A glutamate on one helix of the target, a DUF7344 domain-containing protein, stood out at this site: the starting nanobody cradled it with backbone hydrogen bonds from CDR1 and CDR2. Nearby lay a nonpolar patch of leucine and proline, and beyond that a histidine and an arginine.

Target sequence: MLDLTFQILSNKQRRQLLTKLLESRNDTGVCVPEEVVDEDQQLEEATLELRHRHLPLLEEAQFVEWNSSRHTVERGAKFGEIRPLLRLLTTNPHNLPGEWT

Starting nanobody: QVQLVESGGGLVQAGGSLRLSCAASGFTGGYAVMHWYRQAPGKEREWVAAILMRTGRTHYADSVKGRFTISRDNAKNTVYLQMNSLKPEDTAVYYCNVLIFPGGGPEEEYWGQGTQVTVSA

The two are predicted to dock like this:
Amino acid sequence: MLDLTFQILSNKQRRQLLTKLLESRNDTGVCVPEEVVDEDQQLEEATLELRHRHLPLLEEAQFVEWNSSRHTVERGAKFGEIRPLLRLLTTNPHNLPGEWT
Amino acid sequence: QVQLVESGGGLVQAGGSLRLSCAASGFTGGYAVMHWYRQAPGKEREWVAAILMRTGRTHYADSVKGRFTISRDNAKNTVYLQMNSLKPEDTAVYYCNVLIFPGGGPEEEYWGQGTQVTVSA
């Protein structure tokens, strides 16, 4: 699980989504692509990458639950396993490489 | 080396059914996502369905929901696409795709050669 966790965290878009889920209120989840993809990015390409690559990989790891019909993402069954690491990283930003986010 | 081989394509009348297979080799199960894509003549490639190989969770494009079913057989490392109520607009080359995490590296993506599906009116 630890090696997979770092493989998941190696991608910026996956880190951004997981951080938004960490910050969301209890069980509300986030709307995709709207709450994840920056409006000044190439929205179409970013949305395809999110749907075809990032969300499936995150869901396969059980870090998220993706409802593709409702266009929502919630914390997955194993989110609690990554949560302490996410909290450590978000509360200690001065110890991270400049390109982390 | 990862290889994906599609089979089961063919010619069918509208309203008919076909079952596509994608046999995968060169990786063992674990953390893998398998997709079906299709490309009709003169059109961009279109995502059709996904299955998460460890969890069994599935996702579908709106254009095929209720008509197509993606499934897996992990013992054979094979994914299927059951296509029912076929329409002429389903005519395309269907491609199998896999996303995997190789040993310790970033995710990698692999494609099959494609199989032709033709639906006559």

All structures and effects on binding here were computed from a model's assessment of the interface, and none was measured. Numbering is sequential along each chain and follows no antibody scheme; the glutamate is target Glu60. Each variant was compared with the parent sequence, meaning the best design up to that point.

## Position 54 in CDR2

The first swap was p.Arg54Gly. Binder Arg54 had lain against target Glu60 and hydrogen-bonded to it and to Gln62, while sitting close to target Lys78. For this variant, binding was expected to be stronger than the starting design's.

Gly54 kept the backbone hydrogen bond to Glu60, so relief of repulsion from Lys78 probably outweighed the lost side-chain contacts. In the binder's framework, Tyr37 gained packing and a hydrogen bond with target His52, and Trp47 moved from His52 to target Arg51. The swap was carried forward.

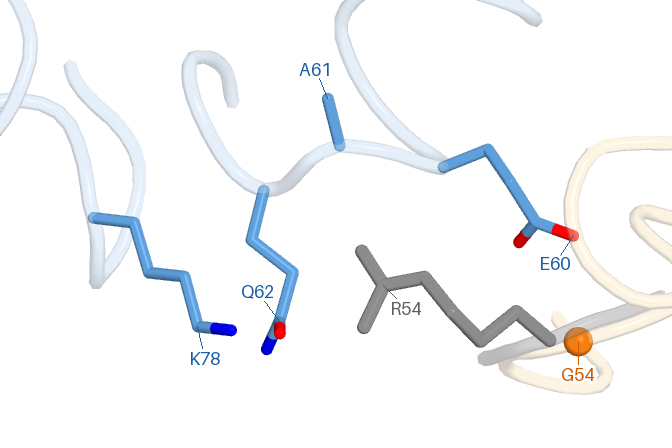
The p.Arg54Gly swap, with the old side chain in gray, the new residue in orange and target Glu60, Ala61, Gln62 and Lys78 in blue. Here and below, any dashes link polar atoms that lie close in one sampled model; the description keeps to bonds found in a majority of the models.

## Position 31 in CDR1

In p.Tyr31Leu, the binder gave up a ring that had rested on target Leu4, Glu60 and Ala61. The swap was expected to lower affinity for the target.

Leucine reached the same residues, though perhaps it covered them less well than a broad ring. Binder Tyr37 also let go of target His52, and Tyr31 stayed.

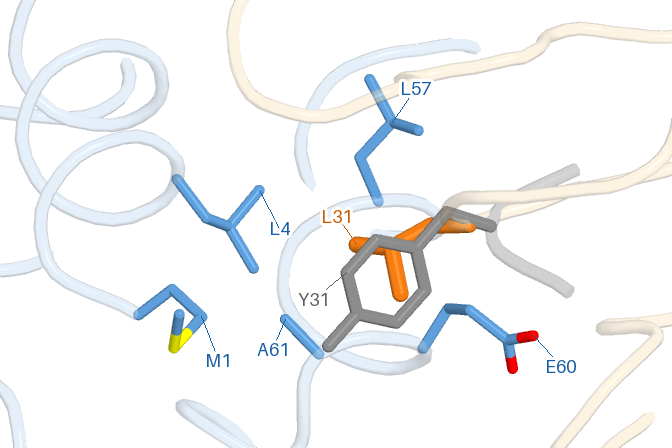
The p.Tyr31Leu swap beside target Leu4, Leu57, Glu60 and Ala61.

## Position 103 in CDR3

The p.Gly103Arg swap replaced a glycine whose backbone hydrogen-bonded to target Gln7. When it was introduced into the parent sequence, predicted binding declined.

Arg103 found no stable partner, and the bond to Gln7 disappeared, as did binder Tyr37's hold on target His52. Binder Phe101 picked up target Leu4 and Ile8, but the long, charged side chain apparently offered too little in return for the disturbance.

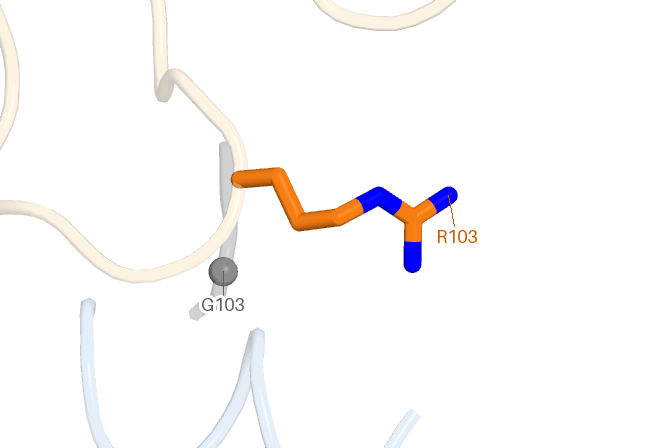
The p.Gly103Arg swap, with the old binder superposed on the new pose and no target residue near enough to draw.

## Positions 59 and 109

Next came p.His59Met + p.Glu109Lys. Binder His59 had hydrogen-bonded to target Glu59 and Ser68 and leaned on Trp66, while binder Glu109 had a hydrogen bond to target His52 and a salt bridge to Arg53. Given both swaps, the model expected greatly diminished binding.

The nanobody could no longer be placed reliably, so there were no new contacts to read. Lysine facing Arg53 would probably be repelled, and methionine could hardly replace histidine's hydrogen bonds, but the blame could not be divided.

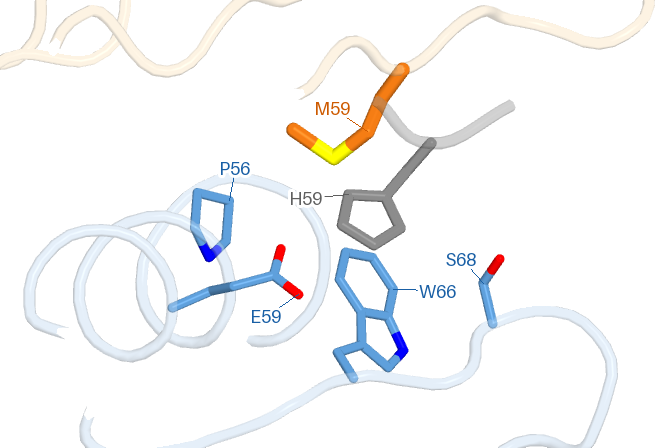
The p.His59Met swap with target Pro56, Glu59, Trp66 and Ser68.

## Position 109 in CDR3

With p.Glu109Phe, a ring replaced the carboxylate that had engaged target His52 and Arg53. For this variant, binding was predicted to be weaker than that of the parent sequence.

Phe109 lay against Arg53, but the salt bridge and hydrogen bond were gone. Extra nonpolar contact from binder Leu99 and Phe101 did not compensate, suggesting that the negative charge mattered here.

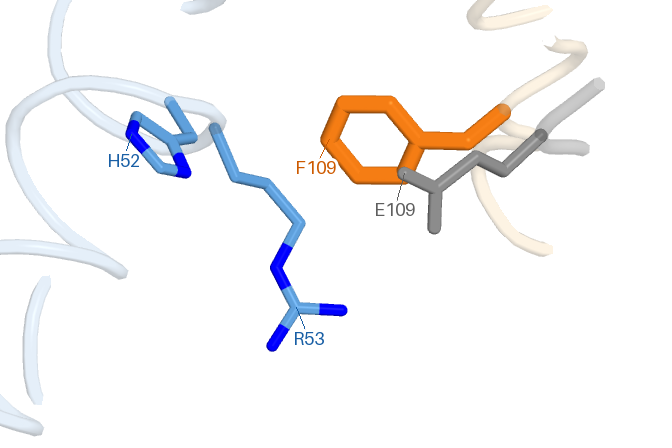
The p.Glu109Phe swap next to target His52 and Arg53.

## Position 57 in CDR2

The p.Arg57Lys swap changed a residue that had packed and formed a salt bridge with target Glu59 while hydrogen-bonding to the backbone of target Trp66. It was expected to reduce affinity.

Lysine preserved the interactions with Glu59 but missed Trp66. The likely difference was arginine's branched guanidinium group, which can serve a carboxylate and a backbone carbonyl at once.

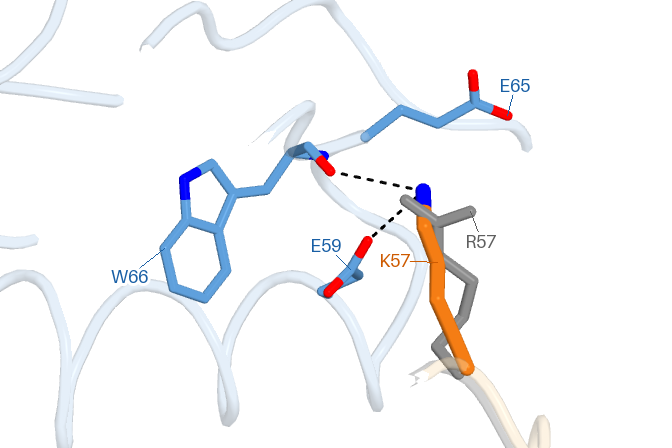
The p.Arg57Lys swap with target Glu59, Glu65 and Trp66.

## Positions 30 and 99

This variant carried p.Gly30His + p.Leu99His. Binder Gly30 had made no consistent contact, whereas Leu99 had nestled against target His52 and Arg53. With the pair in the parent sequence, modelled binding declined.

His30 remained unengaged, His99 touched only Arg53, and binder Glu109 lost its salt bridge to that arginine. The contacts pointed toward position 99, although neither swap was tested alone.

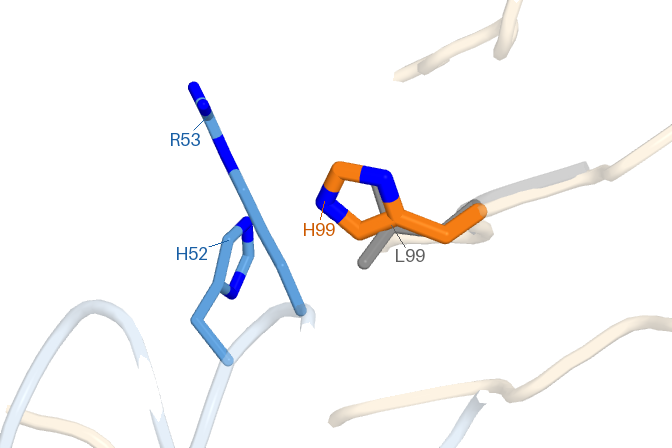
The p.Leu99His swap beside target His52 and Arg53.

## Position 101 in CDR3

In p.Phe101Leu, leucine replaced a ring that had sat on target Leu57. Given this swap, the model expected diminished binding.

Leu101 actually touched more of the target, adding Leu4, Gln7 and Ile8. Meanwhile binder Tyr37 lost target His52, and binder Trp47 slipped from target Arg51 back to His52. The local contacts did not explain the result, so the cost may have lain in that wider shift.

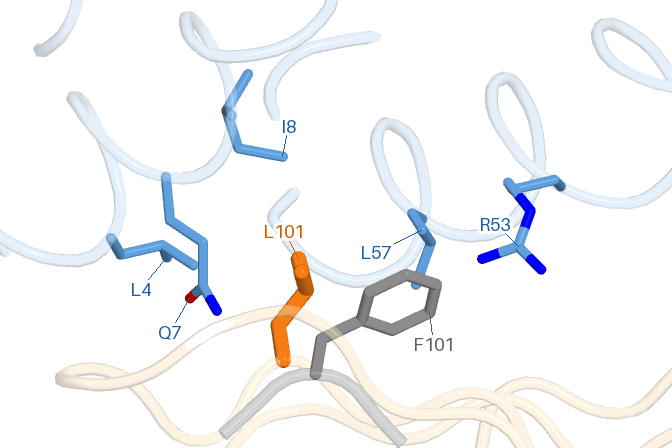
The p.Phe101Leu swap among target Leu4, Gln7, Ile8, Arg53 and Leu57.

## Positions 35 and 54

The swaps here were p.His35Phe + p.Gly54Lys. Binder His35 had touched target His52 and hydrogen-bonded to its backbone, and Gly54 had offered its own backbone to target Glu60. For this variant, expected binding was weaker than the parent sequence's.

Phe35 contacted target His52 and Pro56 but could not supply the hydrogen bond. Lys54 kept the bond to Glu60 while returning a positive charge to the neighbourhood of target Lys78. Either change could have been responsible.

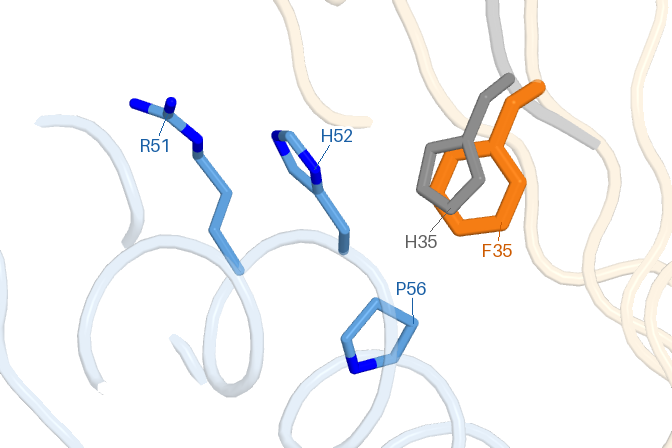
The p.His35Phe swap with target Arg51, His52 and Pro56.

## Position 105 in CDR3

The p.Gly105Met swap added a side chain where the binder's backbone had hydrogen-bonded to target Gln7. It was predicted to lower affinity.

Met105 lay across target Gln7 and Ser10, and the backbone bond passed to binder Gly104. Binder Tyr37 again parted from target His52. The extra bulk may have shifted the loop and, with it, the seating of the nanobody.

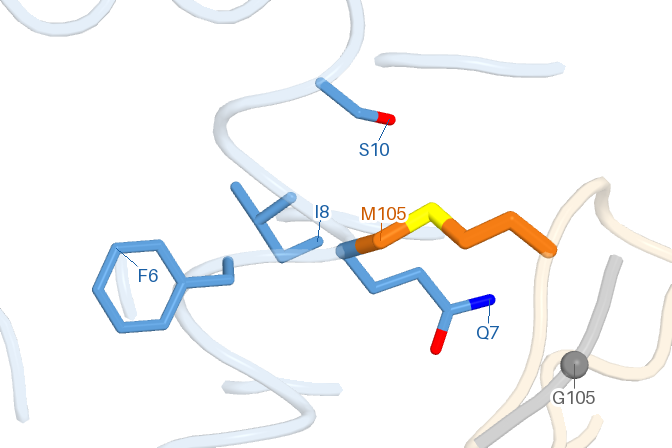
The p.Gly105Met swap near target Phe6, Gln7, Ile8 and Ser10.

## Positions 57 and 104

The next pair was p.Arg57Lys + p.Gly104Glu. Binder Arg57 had linked target Glu59 and the Trp66 backbone, while Gly104 had only grazed target Asp3. When both entered the parent sequence, predicted binding held about steady, and the pair was not kept.

Lys57 again missed Trp66, but now formed salt bridges with target Glu65 as well as Glu59. Since Lys57 alone had been unfavorable, Glu104 seemed to compensate. Its own surroundings did not explain how, for it sat near the like charge of Asp3.

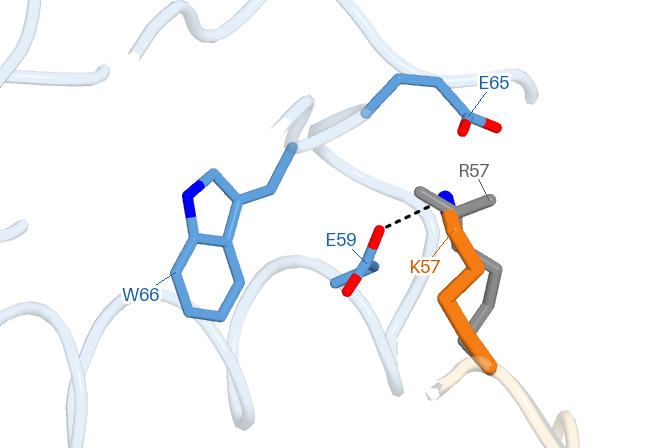
The p.Arg57Lys swap in the paired variant, with target Glu59, Glu65 and Trp66.

## Positions 31 and 55

In p.Tyr31Leu + p.Thr55Ser, both side chains became smaller. Binder Tyr31 had covered target Leu4, Glu60 and Ala61, and Thr55 had both hydrogen-bonded to Glu60 and pressed against it. Given these swaps, the model expected poorer binding.

Leu31 fell short of Ala61, and Ser55 retained the hydrogen bonds without the packing. A looser fit around Glu60 was a plausible cause, but Leu31 had already been unfavorable alone, so serine's share remained uncertain.

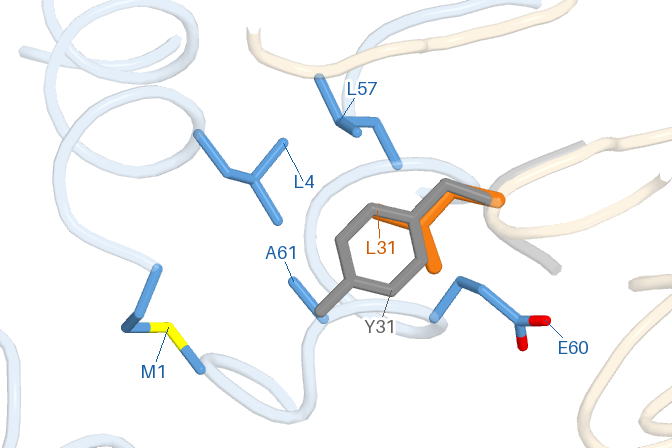
The p.Tyr31Leu swap in the paired variant, with target Leu4, Leu57, Glu60 and Ala61.

## Position 52 in CDR2

The p.Leu52Gln swap put an amide where the binder's leucine had fitted against target Pro56, Glu59 and Glu60. For this variant, binding was expected to be far weaker than that of the parent sequence.

Gln52 kept those neighbours and even added hydrogen bonds to Glu59 and the Pro56 backbone. However, hydrogen bonds to Glu60 from the binder's Met53 backbone and Thr55 side chain were lost. Leucine probably held CDR2 in register around the glutamate, and the new polar contacts were a poor substitute.

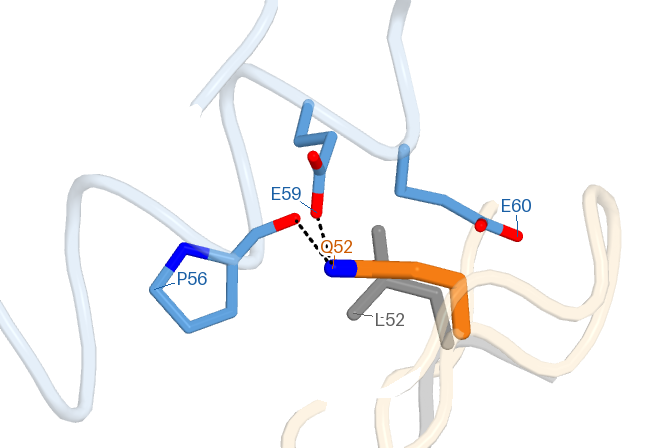
The p.Leu52Gln swap against target Pro56, Glu59 and Glu60.

## Positions 104 and 105

Adjacent glycines changed in p.Gly104Thr + p.Gly105Leu. The first had brushed target Asp3, and the second had bonded through its backbone to target Gln7. Together the swaps were expected to lower affinity.

Thr104 took over the backbone bond, Leu105 rested on target Gln7 and Ser10, and binder Tyr37 lost target His52. The resemblance to the Met105 variant suggested that bulk at 105 was unwelcome, though Thr104 could have contributed.

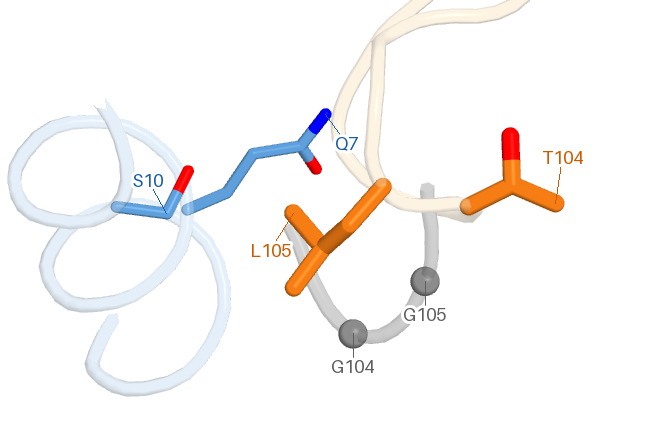
The p.Gly104Thr + p.Gly105Leu swaps near target Gln7 and Ser10, with the old binder superposed on the new pose.

## Positions 103 and 107

This variant combined p.Gly103Leu + p.Glu107Asp. Binder Gly103 had made a backbone hydrogen bond to target Gln7, and Glu107 had lain along target Arg53 in a salt bridge. When the pair was introduced, predicted binding improved.

Leu103 settled on target Asp3 and Leu4, and the shorter Asp107 kept the salt bridge. Gln7 was now held by the backbone of binder Pro102 and Gly104 in place of residues 103 and 105. Leucine plausibly found nonpolar surface that arginine had not used, but neither swap could be credited alone. Both joined Gly54 in the parent sequence.

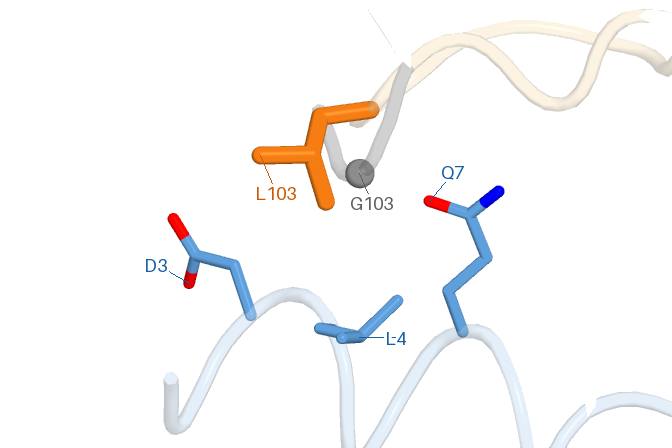
The p.Gly103Leu swap with target Asp3, Leu4 and Gln7.

## Positions 99 and 107

In p.Leu99Gln + p.Asp107Glu, position 107 returned to its original residue. Binder Leu99 had contacted target His52 and Arg53, and Asp107 had paired with Arg53. Given these swaps, the model expected diminished binding relative to the new parent sequence.

Gln99 kept its packing and added a hydrogen bond to His52, while Glu107 bridged to target Arg14 as well as Arg53. Only binder Thr55's packing against target Glu60 was lost, so the contacts gave no clear explanation. Burying a polar amide may have carried a cost, as may the reversion at 107.

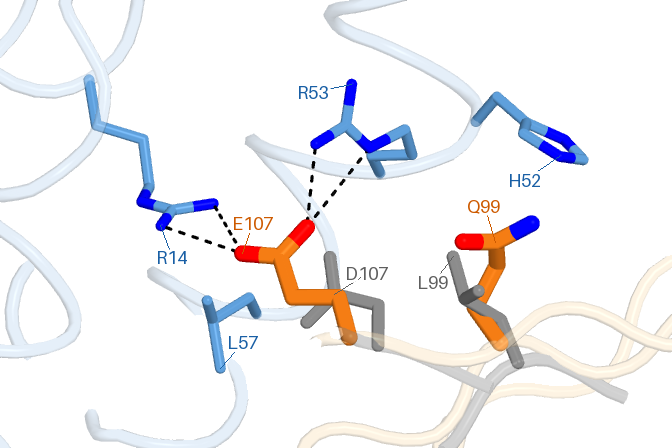
The p.Leu99Gln + p.Asp107Glu swaps with target Arg14, His52, Arg53 and Leu57.

## The resulting design and the target's preferences

The best design overall carried p.Arg54Gly + p.Gly103Leu + p.Glu107Asp. It was predicted to bind far better than the starting nanobody, and its interface was modelled with confidence.

Final nanobody: QVQLVESGGGLVQAGGSLRLSCAASGFTGGYAVMHWYRQAPGKEREWVAAILMGTGRTHYADSVKGRFTISRDNAKNTVYLQMNSLKPEDTAVYYCNVLIFPLGGPDEEYWGQGTQVTVSA

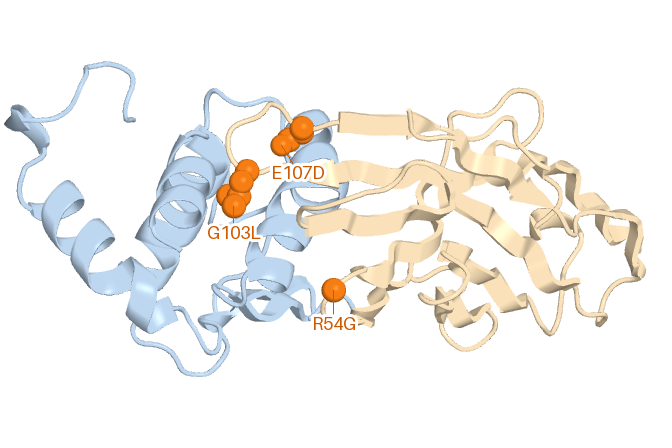
The whole final complex, with the target in pale blue, the binder in pale orange and the side chains that differ from the start as orange spheres.

The predictions favored a CDR2 that held target Glu60 through the backbone of binder residues 53 to 55, supported by nonpolar Leu52, the hydroxyl of Thr55 and, from CDR1, the ring of Tyr31. Glycine suited position 54. Binder Arg57 and His59 supplied hydrogen-bonding side chains for the surface around target Glu59 and Trp66.

Around target His52 and Arg53, they favored a binder with acidic residues at 107 and 109, leucine at 99, and hydrogen bonds from His35 and Tyr37. Toward the target's Leu57 and N-terminal helix, the preferred CDR3 had phenylalanine at 101, leucine at 103 (tested only alongside Asp107) and glycine at 105, with backbone available for target Gln7.

The binder features to avoid, on these predictions, were positive charge at 54 or 103, loss of the acid at 109, bulk at 105, and polar replacements for leucine at 52 and probably 99. Added contacts were often a poor bargain when they came with a looser hold on target Glu60 or His52.